The surface that the binder covers on this target, a DUF6894 domain-containing protein from Paracoccus, is built from strands, a helical face and neighboring loops. It mixes aromatic and aliphatic side chains with many acidic ones. The binder is an 88-residue minibinder.

Target sequence: MPRFYFHLDYPSGTTKDPEGSDHPNLEAARIEARVGLRELAADYLVAGRLLEPHGISICNAAGECLTIVSAAEAITEIIPLDVLRLPASH

Starting binder sequence: VSESEEDERLFRVTVEEYEDEDAPEPIRAKTAVINGRDLRRLQVIARNLSPRLRMSIEEVPRTPEALAESRSRGRMFLIHVREMLRQQ

Backbone model:
Amino acid sequence: MPRFYFHLDYPSGTTKDPEGSDHPNLEAARIEARVGLRELAADYLVAGRLLEPHGISICNAAGECLTIVSAAEAITEIIPLDVLRLPASH
Amino acid sequence: VSESEEDERLFRVTVEEYEDEDAPEPIRAKTAVINGRDLRRLQVIARNLSPRLRMSIEEVPRTPEALAESRSRGRMFLIHVREMLRQQ
Repeated sequence: MPRFYFHLDYPSGTTKDPEGSDHPNLEAARIEARVGLRELAADYLVAGRLLEPHGISICNAAGECLTIVSAAEAITEIIPLDVLRLPASH
Repeated sequence: VSESEEDERLFRVTVEEYEDEDAPEPIRAKTAVINGRDLRRLQVIARNLSPRLRMSIEEVPRTPEALAESRSRGRMFLIHVREMLRQQ
């Protein structure tokens, strides 16, 4: 199985995944990254903190970025944007 | 005992975060079943665990459920522990 590297992206920089993990294909790796981002976002919600990681970059062993899974993408699959809007003042 | 047999042993690992060293209860906990290979990697990551983090390790039987968890969750668990450490 191909090996994929899941680098956690922040506005200030990236935390590299030095180990990687084997997945059947890129779509399987992308699904795993989406689940992992949702779990991280849930931690921030429970803690009442502003979400810091903004995505996971999925790279190959050569360091080539194959795709990026955004935190927004992972969250809005579950929480519609109109649920997040602020109510009108009054 | 072969290296592959050590690597295939399964462990339930829990990492608990406390608000401070003296807190009586954790404010967050992450748990997963991982294999021996991933446990070795986790222990390298956690060599300098923050005083506010506690790690516990318990070997578990190789049930079909535990095997499935170790295959699907092992790397994401390590990524989550790295994030917990970064927050310290």

All structures and effects on binding described here are computed predictions, not laboratory measurements. Each candidate is made from the working design, the best so far, and compared with it.

The first candidate carries E83H in the binder's third helix. The starting design has no reliable placement on the target, so E83 has no assignable partners. Following E83H, the complex is predicted to be less stable. The histidine variant cannot be placed either, leaving no contacts to explain the result, and the edit is dropped.

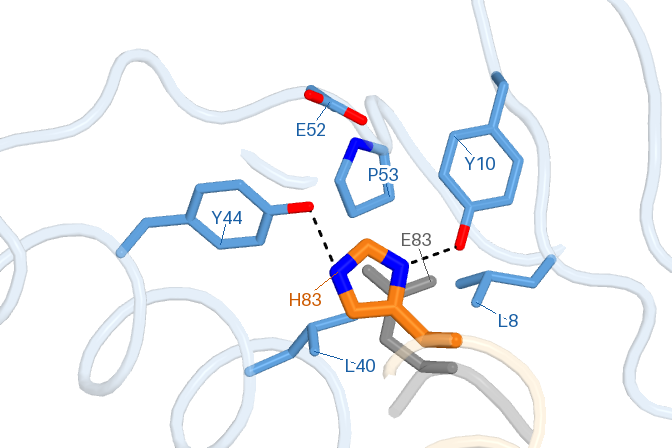
E83H with target residues L8, Y10, L40, Y44, E52 and P53; in close-ups the old side chain is gray, the new one orange and the target's residues blue. Throughout, dashed lines are the polar contacts of just the one model drawn; only those that persist from model to model count as bonds in the text.

R75K exchanges one positive side chain for another in the same helix, where the old contacts are likewise unknown. The predicted outcome is a large stabilization of the complex. The binder now settles into a defined position, with its K75 lying against target F6, D17, G20 and S21 and forming salt bridges to D17 and E19. Since the charge is unchanged, lysine's slimmer tip probably fits this acidic loop better than arginine's broad one. This becomes the working design.

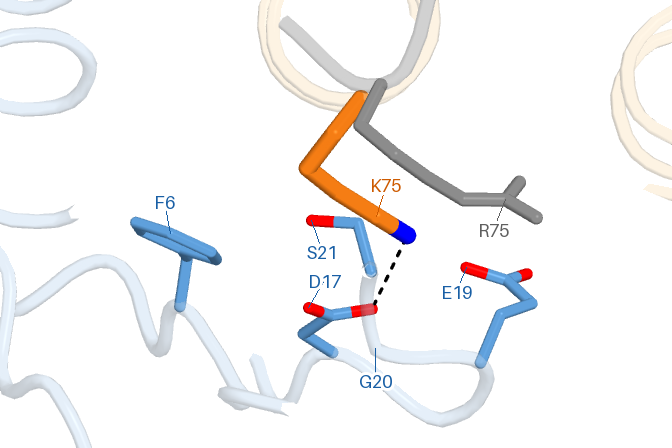
R75K with target residues F6, D17, E19, G20 and S21.

R86Y replaces a third-helix arginine that rests on target Y10 and pairs with target E52. The variant's modelled interaction loses much strength against the working design. Its position becomes uncertain, perhaps because tyrosine offers a ring for packing but no charge for the salt bridge. The binder keeps R86.

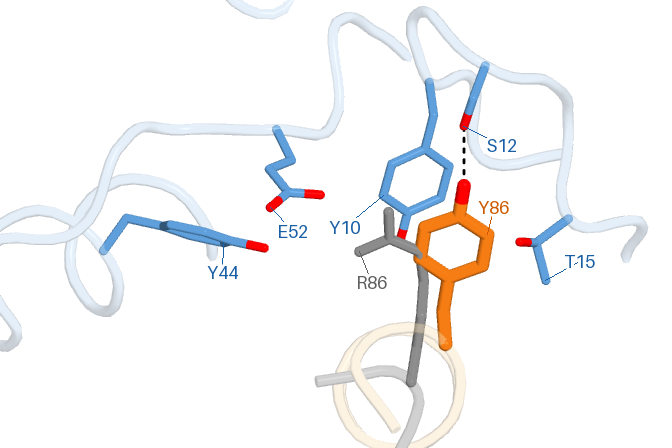
R86Y with target residues Y10, S12, T15, Y44 and E52.

The next candidate combines R86Y with M76K. Binder M76, also in the third helix, nestles against target F6, E32, A33 and G36. In models of the complex, this variant binds far less favorably than the working design and has no dependable placement. Burying a charge at the methionine's site is plausibly costly, but R86Y alone already causes a large loss, so the lysine's share is unknown. Neither edit is kept.

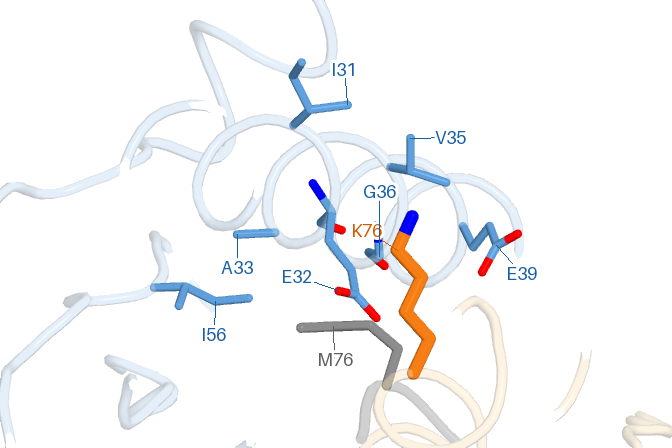
M76K, overlaid on the earlier design's pose, with target residues including E32, A33, G36 and I56.

R73Q and K75P both alter the third helix, where R73 pairs with target E39 and K75 with target D17 and E19. Together they greatly weaken predicted binding, and no clear arrangement remains. The pair removes two charges facing an acidic surface, and proline may also distort the helix. Both are discarded.

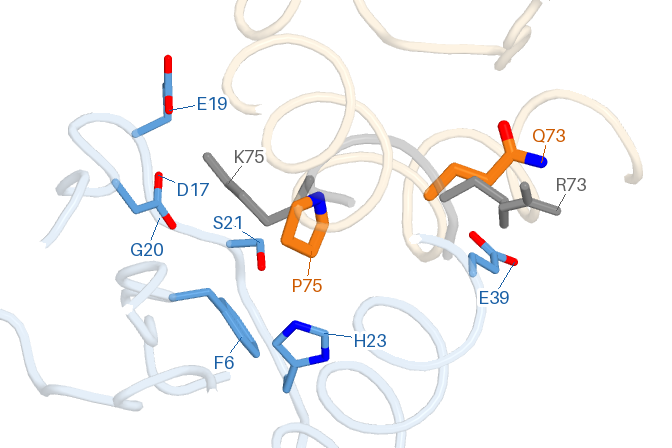
K75P and R73Q with target residues including F6, D17, E19 and E39.

R28Q, R73Y and R86L replace three arginines. R28, in the binder's second strand, pairs with target D43 while sitting near the like charge of target R49; the other two pair with target E39 and E52, respectively. Following these edits, the computed complex is far less stable, with no trustworthy contacts. Losing three salt bridges is a likely cause, though their shares cannot be separated. The working design stands.

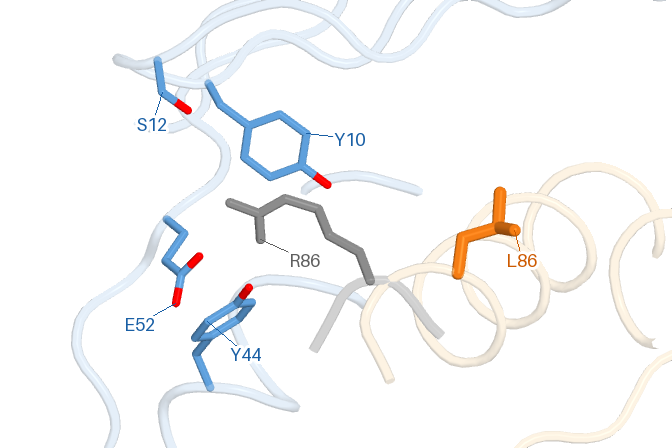
R86L, overlaid on the earlier design's pose, with target residues Y10, S12, Y44 and E52.

I79M changes a third-helix isoleucine that touches target F6. The edit is predicted to destabilize the complex. Methionine reaches target L8 and I56 instead, and binder R86 gains hydrogen bonds to target Y10 and Y44. These additions apparently do not repay the loss of a stiffer, branched side chain against the aromatic ring, so the binder keeps I79.

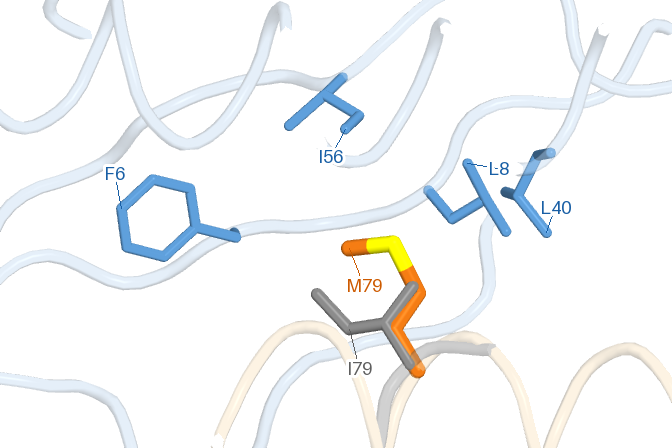
I79M with target residues F6, L8, L40 and I56.

M76Y, E83W and R86L come next. Binder M76 sits against target F6 and the helical face, and binder R86 reaches target Y10 and E52. Binder E83 lies on target L8, L40 and Y44, hydrogen bonding to the last. The variant's predicted interaction is much weaker than the working design's, and its placement is unresolved. Two bulky rings may crowd the interface just as polar links are removed. None of the three is kept.

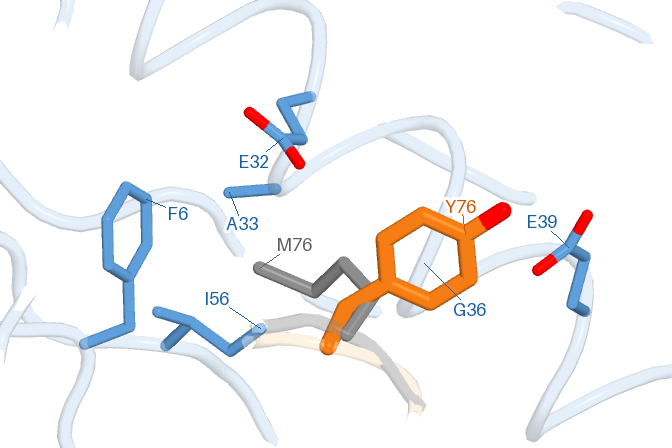
M76Y, overlaid on the earlier design's pose, with target residues F6, E32, A33, G36, E39 and I56.

S72G and R82L also fall in the third helix. The serine only grazes target E32, while the arginine leans on target P18 and pairs with target E19. In the modelled complex, the variant binds far less favorably and finds no settled position. The lost salt bridge could be responsible, as could glycine's tendency to loosen helices. Both edits are dropped.

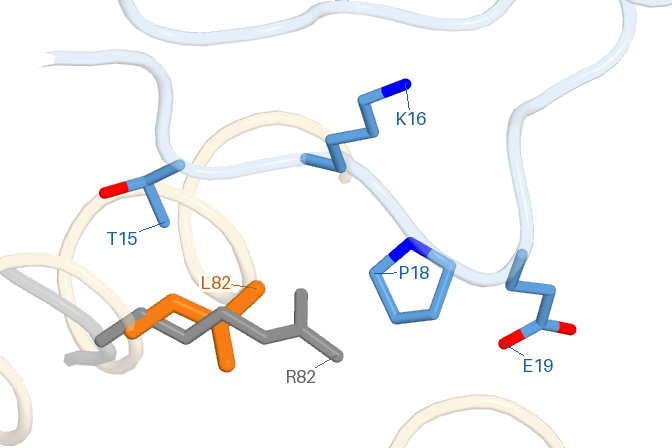
R82L with target residues T15, K16, P18 and E19.

R28P, K30R and E83D change two second-strand residues that pair with target D43, along with the glutamate bonded to target Y44. This set weakens predicted binding. Binder R30 keeps the salt bridge, binder D83 keeps its packing and bonds to both target Y10 and Y44, and binder E17 gains a salt bridge to target R49. However, binder P28 touches only target V46, and binder K75 loses contact with target F6. Proline is a reasonable suspect, since it removes a charge and suits strands poorly, but it is not tested alone. The working design is unchanged.

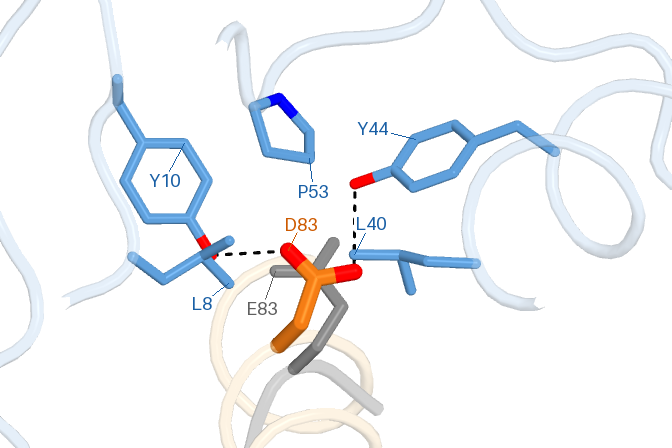
E83D with target residues L8, Y10, L40, Y44 and P53.

R73Q, K75R and I79V alter the binder's partners for target E39, the acidic loop and F6, respectively. Following these edits, the complex is predicted to be far less stable, and the binder cannot be placed reliably. Undoing the earlier R75K edit may be enough to explain this, though the lost charge and shorter valine could contribute. All three are set aside.

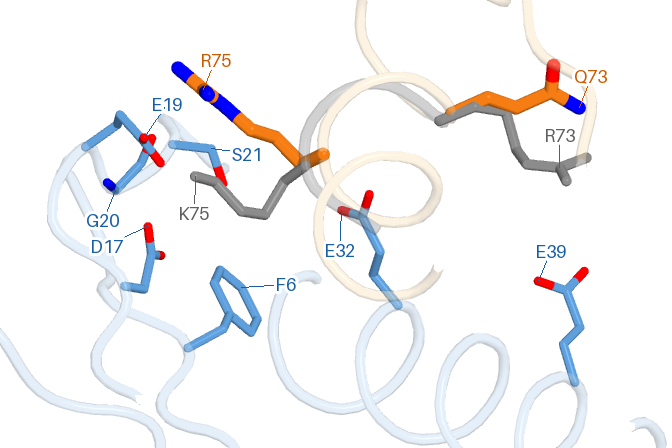
K75R and R73Q, overlaid on the earlier design's pose, with target residues including F6, D17, E19 and E39.

R28E, M76D and R82F replace the arginines paired with target D43 and E19 and the methionine beside target F6. The computed outcome is a strongly destabilized complex with no clear geometry. Two new acids probably meet repulsion from this acidic surface, and aspartate is a poor substitute for nonpolar packing. The edits are not carried forward.

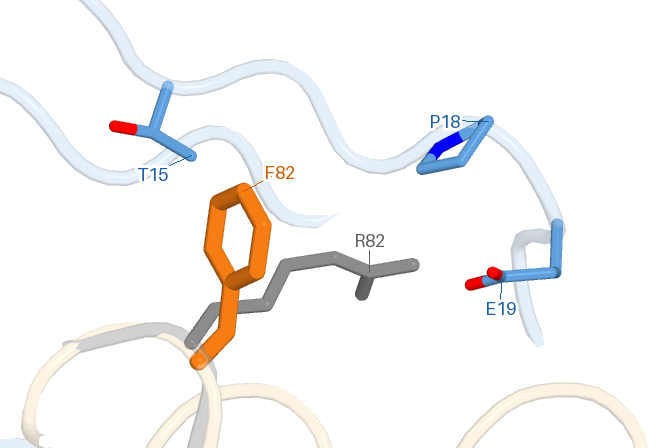
R82F, overlaid on the earlier design's pose, with target residues T15, P18 and E19.

R28N and R86S put small polar residues in place of the arginines paired with target D43 and E52. The variant's predicted interaction loses a great deal of strength, and its contacts cannot be assigned. Short, neutral side chains presumably supply neither the reach nor the charge of the originals. Both arginines stay.

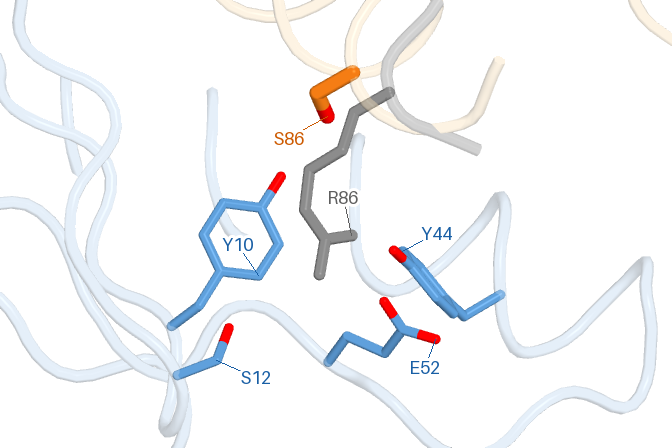
R86S with target residues Y10, S12, Y44 and E52.

Another candidate joins E17L, E83D and Q87R. Binder E17, in the first strand, has no consistent target partner. In the third helix, E83 bonds to target Y44, and Q87 to target Y44 and R49. In models of the complex, this variant binds more favorably than the working design and takes its place.

Binder D83 again bonds to target Y10 and Y44, and binder R87 pairs with target E52 despite the nearby positive charge of target R49. Binder L17 makes no lasting contact. Elsewhere, binder R28 gains packing against target Y44, binder M76 loses target A33, and binder K30 switches from target D43 to E39. Binder H80 moves its hydrogen bond from the target's G36 backbone to D43. The new polar links near the helix end plausibly help, but no single edit can be credited, and E83D also appears in a losing candidate.

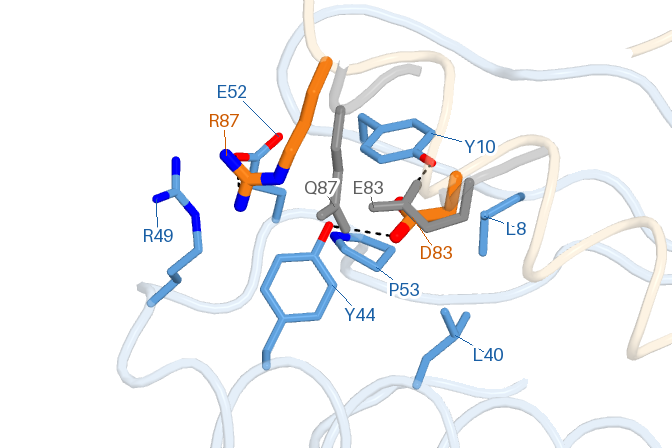
E83D and Q87R with target residues L8, Y10, L40, Y44, R49, E52 and P53.

D38N, in the binder's second helix, and L49A, in a loop, change residues with no regular target contact. The pair strengthens predicted binding and joins the working design. Neither new residue engages the target, but binder K30 returns from target E39 to D43, and binder H80 leaves target D43 for the G36 backbone. The contacts do not clearly explain the gain; removing a negative charge may ease long-range repulsion.

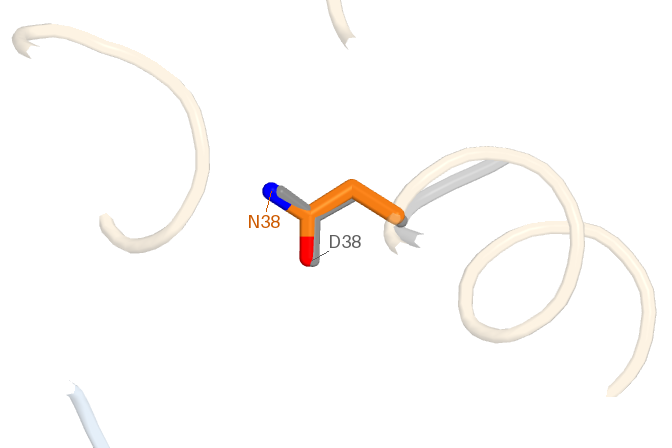
D38N, with no target residue close enough to be drawn.

L42A shortens a second-helix leucine that also has no persistent target partner. Following L42A, the modelled complex is less stable. The alanine makes no steady contact either, while binder K30 shifts from target D43 to E39 and binder H80 loses its bond to target G36. Similar shifts accompany an earlier gain, so they are a weak explanation; the leucine may instead support the binder's own fold. It is retained.

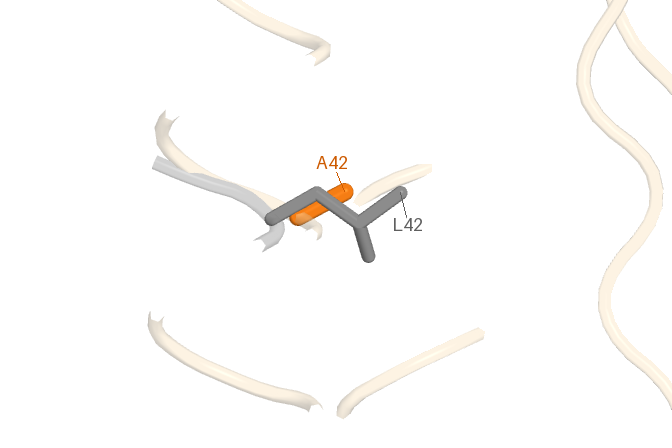
L42A, with no target residue close enough to be drawn.

The best design overall carries E17L, D38N, L49A, R75K, E83D and Q87R. It is predicted to bind far more favorably than the start, with a confidently modelled interface.

Final binder sequence: VSESEEDERLFRVTVELYEDEDAPEPIRAKTAVINGRNLRRLQVIARNASPRLRMSIEEVPRTPEALAESRSRGKMFLIHVRDMLRRQ

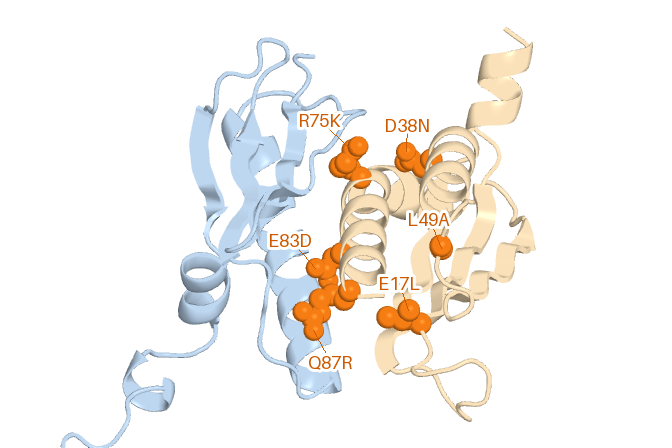
The whole final complex, with the target pale blue, the binder pale orange and side chains that differ from the start as orange spheres.

For this target, the predictions favor a helix with a nonpolar center flanked by positive charges. The clearest preference is lysine over arginine at binder position 75, facing target D17 and E19. At the center, binder M76 and the branched I79 cover target F6, while binder H80 meets target G36 and L40. A short acid at binder position 83 bonds to target Y10 and Y44.

Around these, binder K30, R73, R82 and R87 pair with target D43, E39, E19 and E52, respectively, although their roles are tested only in combination. Arginine is favored over tyrosine at binder position 86, beside target Y10, and leucine over alanine at position 42, away from the contact surface. The predictions disfavor methionine at binder position 79, as well as combinations that strip positive charges, put charged or bulky residues at position 76, or introduce proline or glycine into the contacting helix or proline into the contacting strand.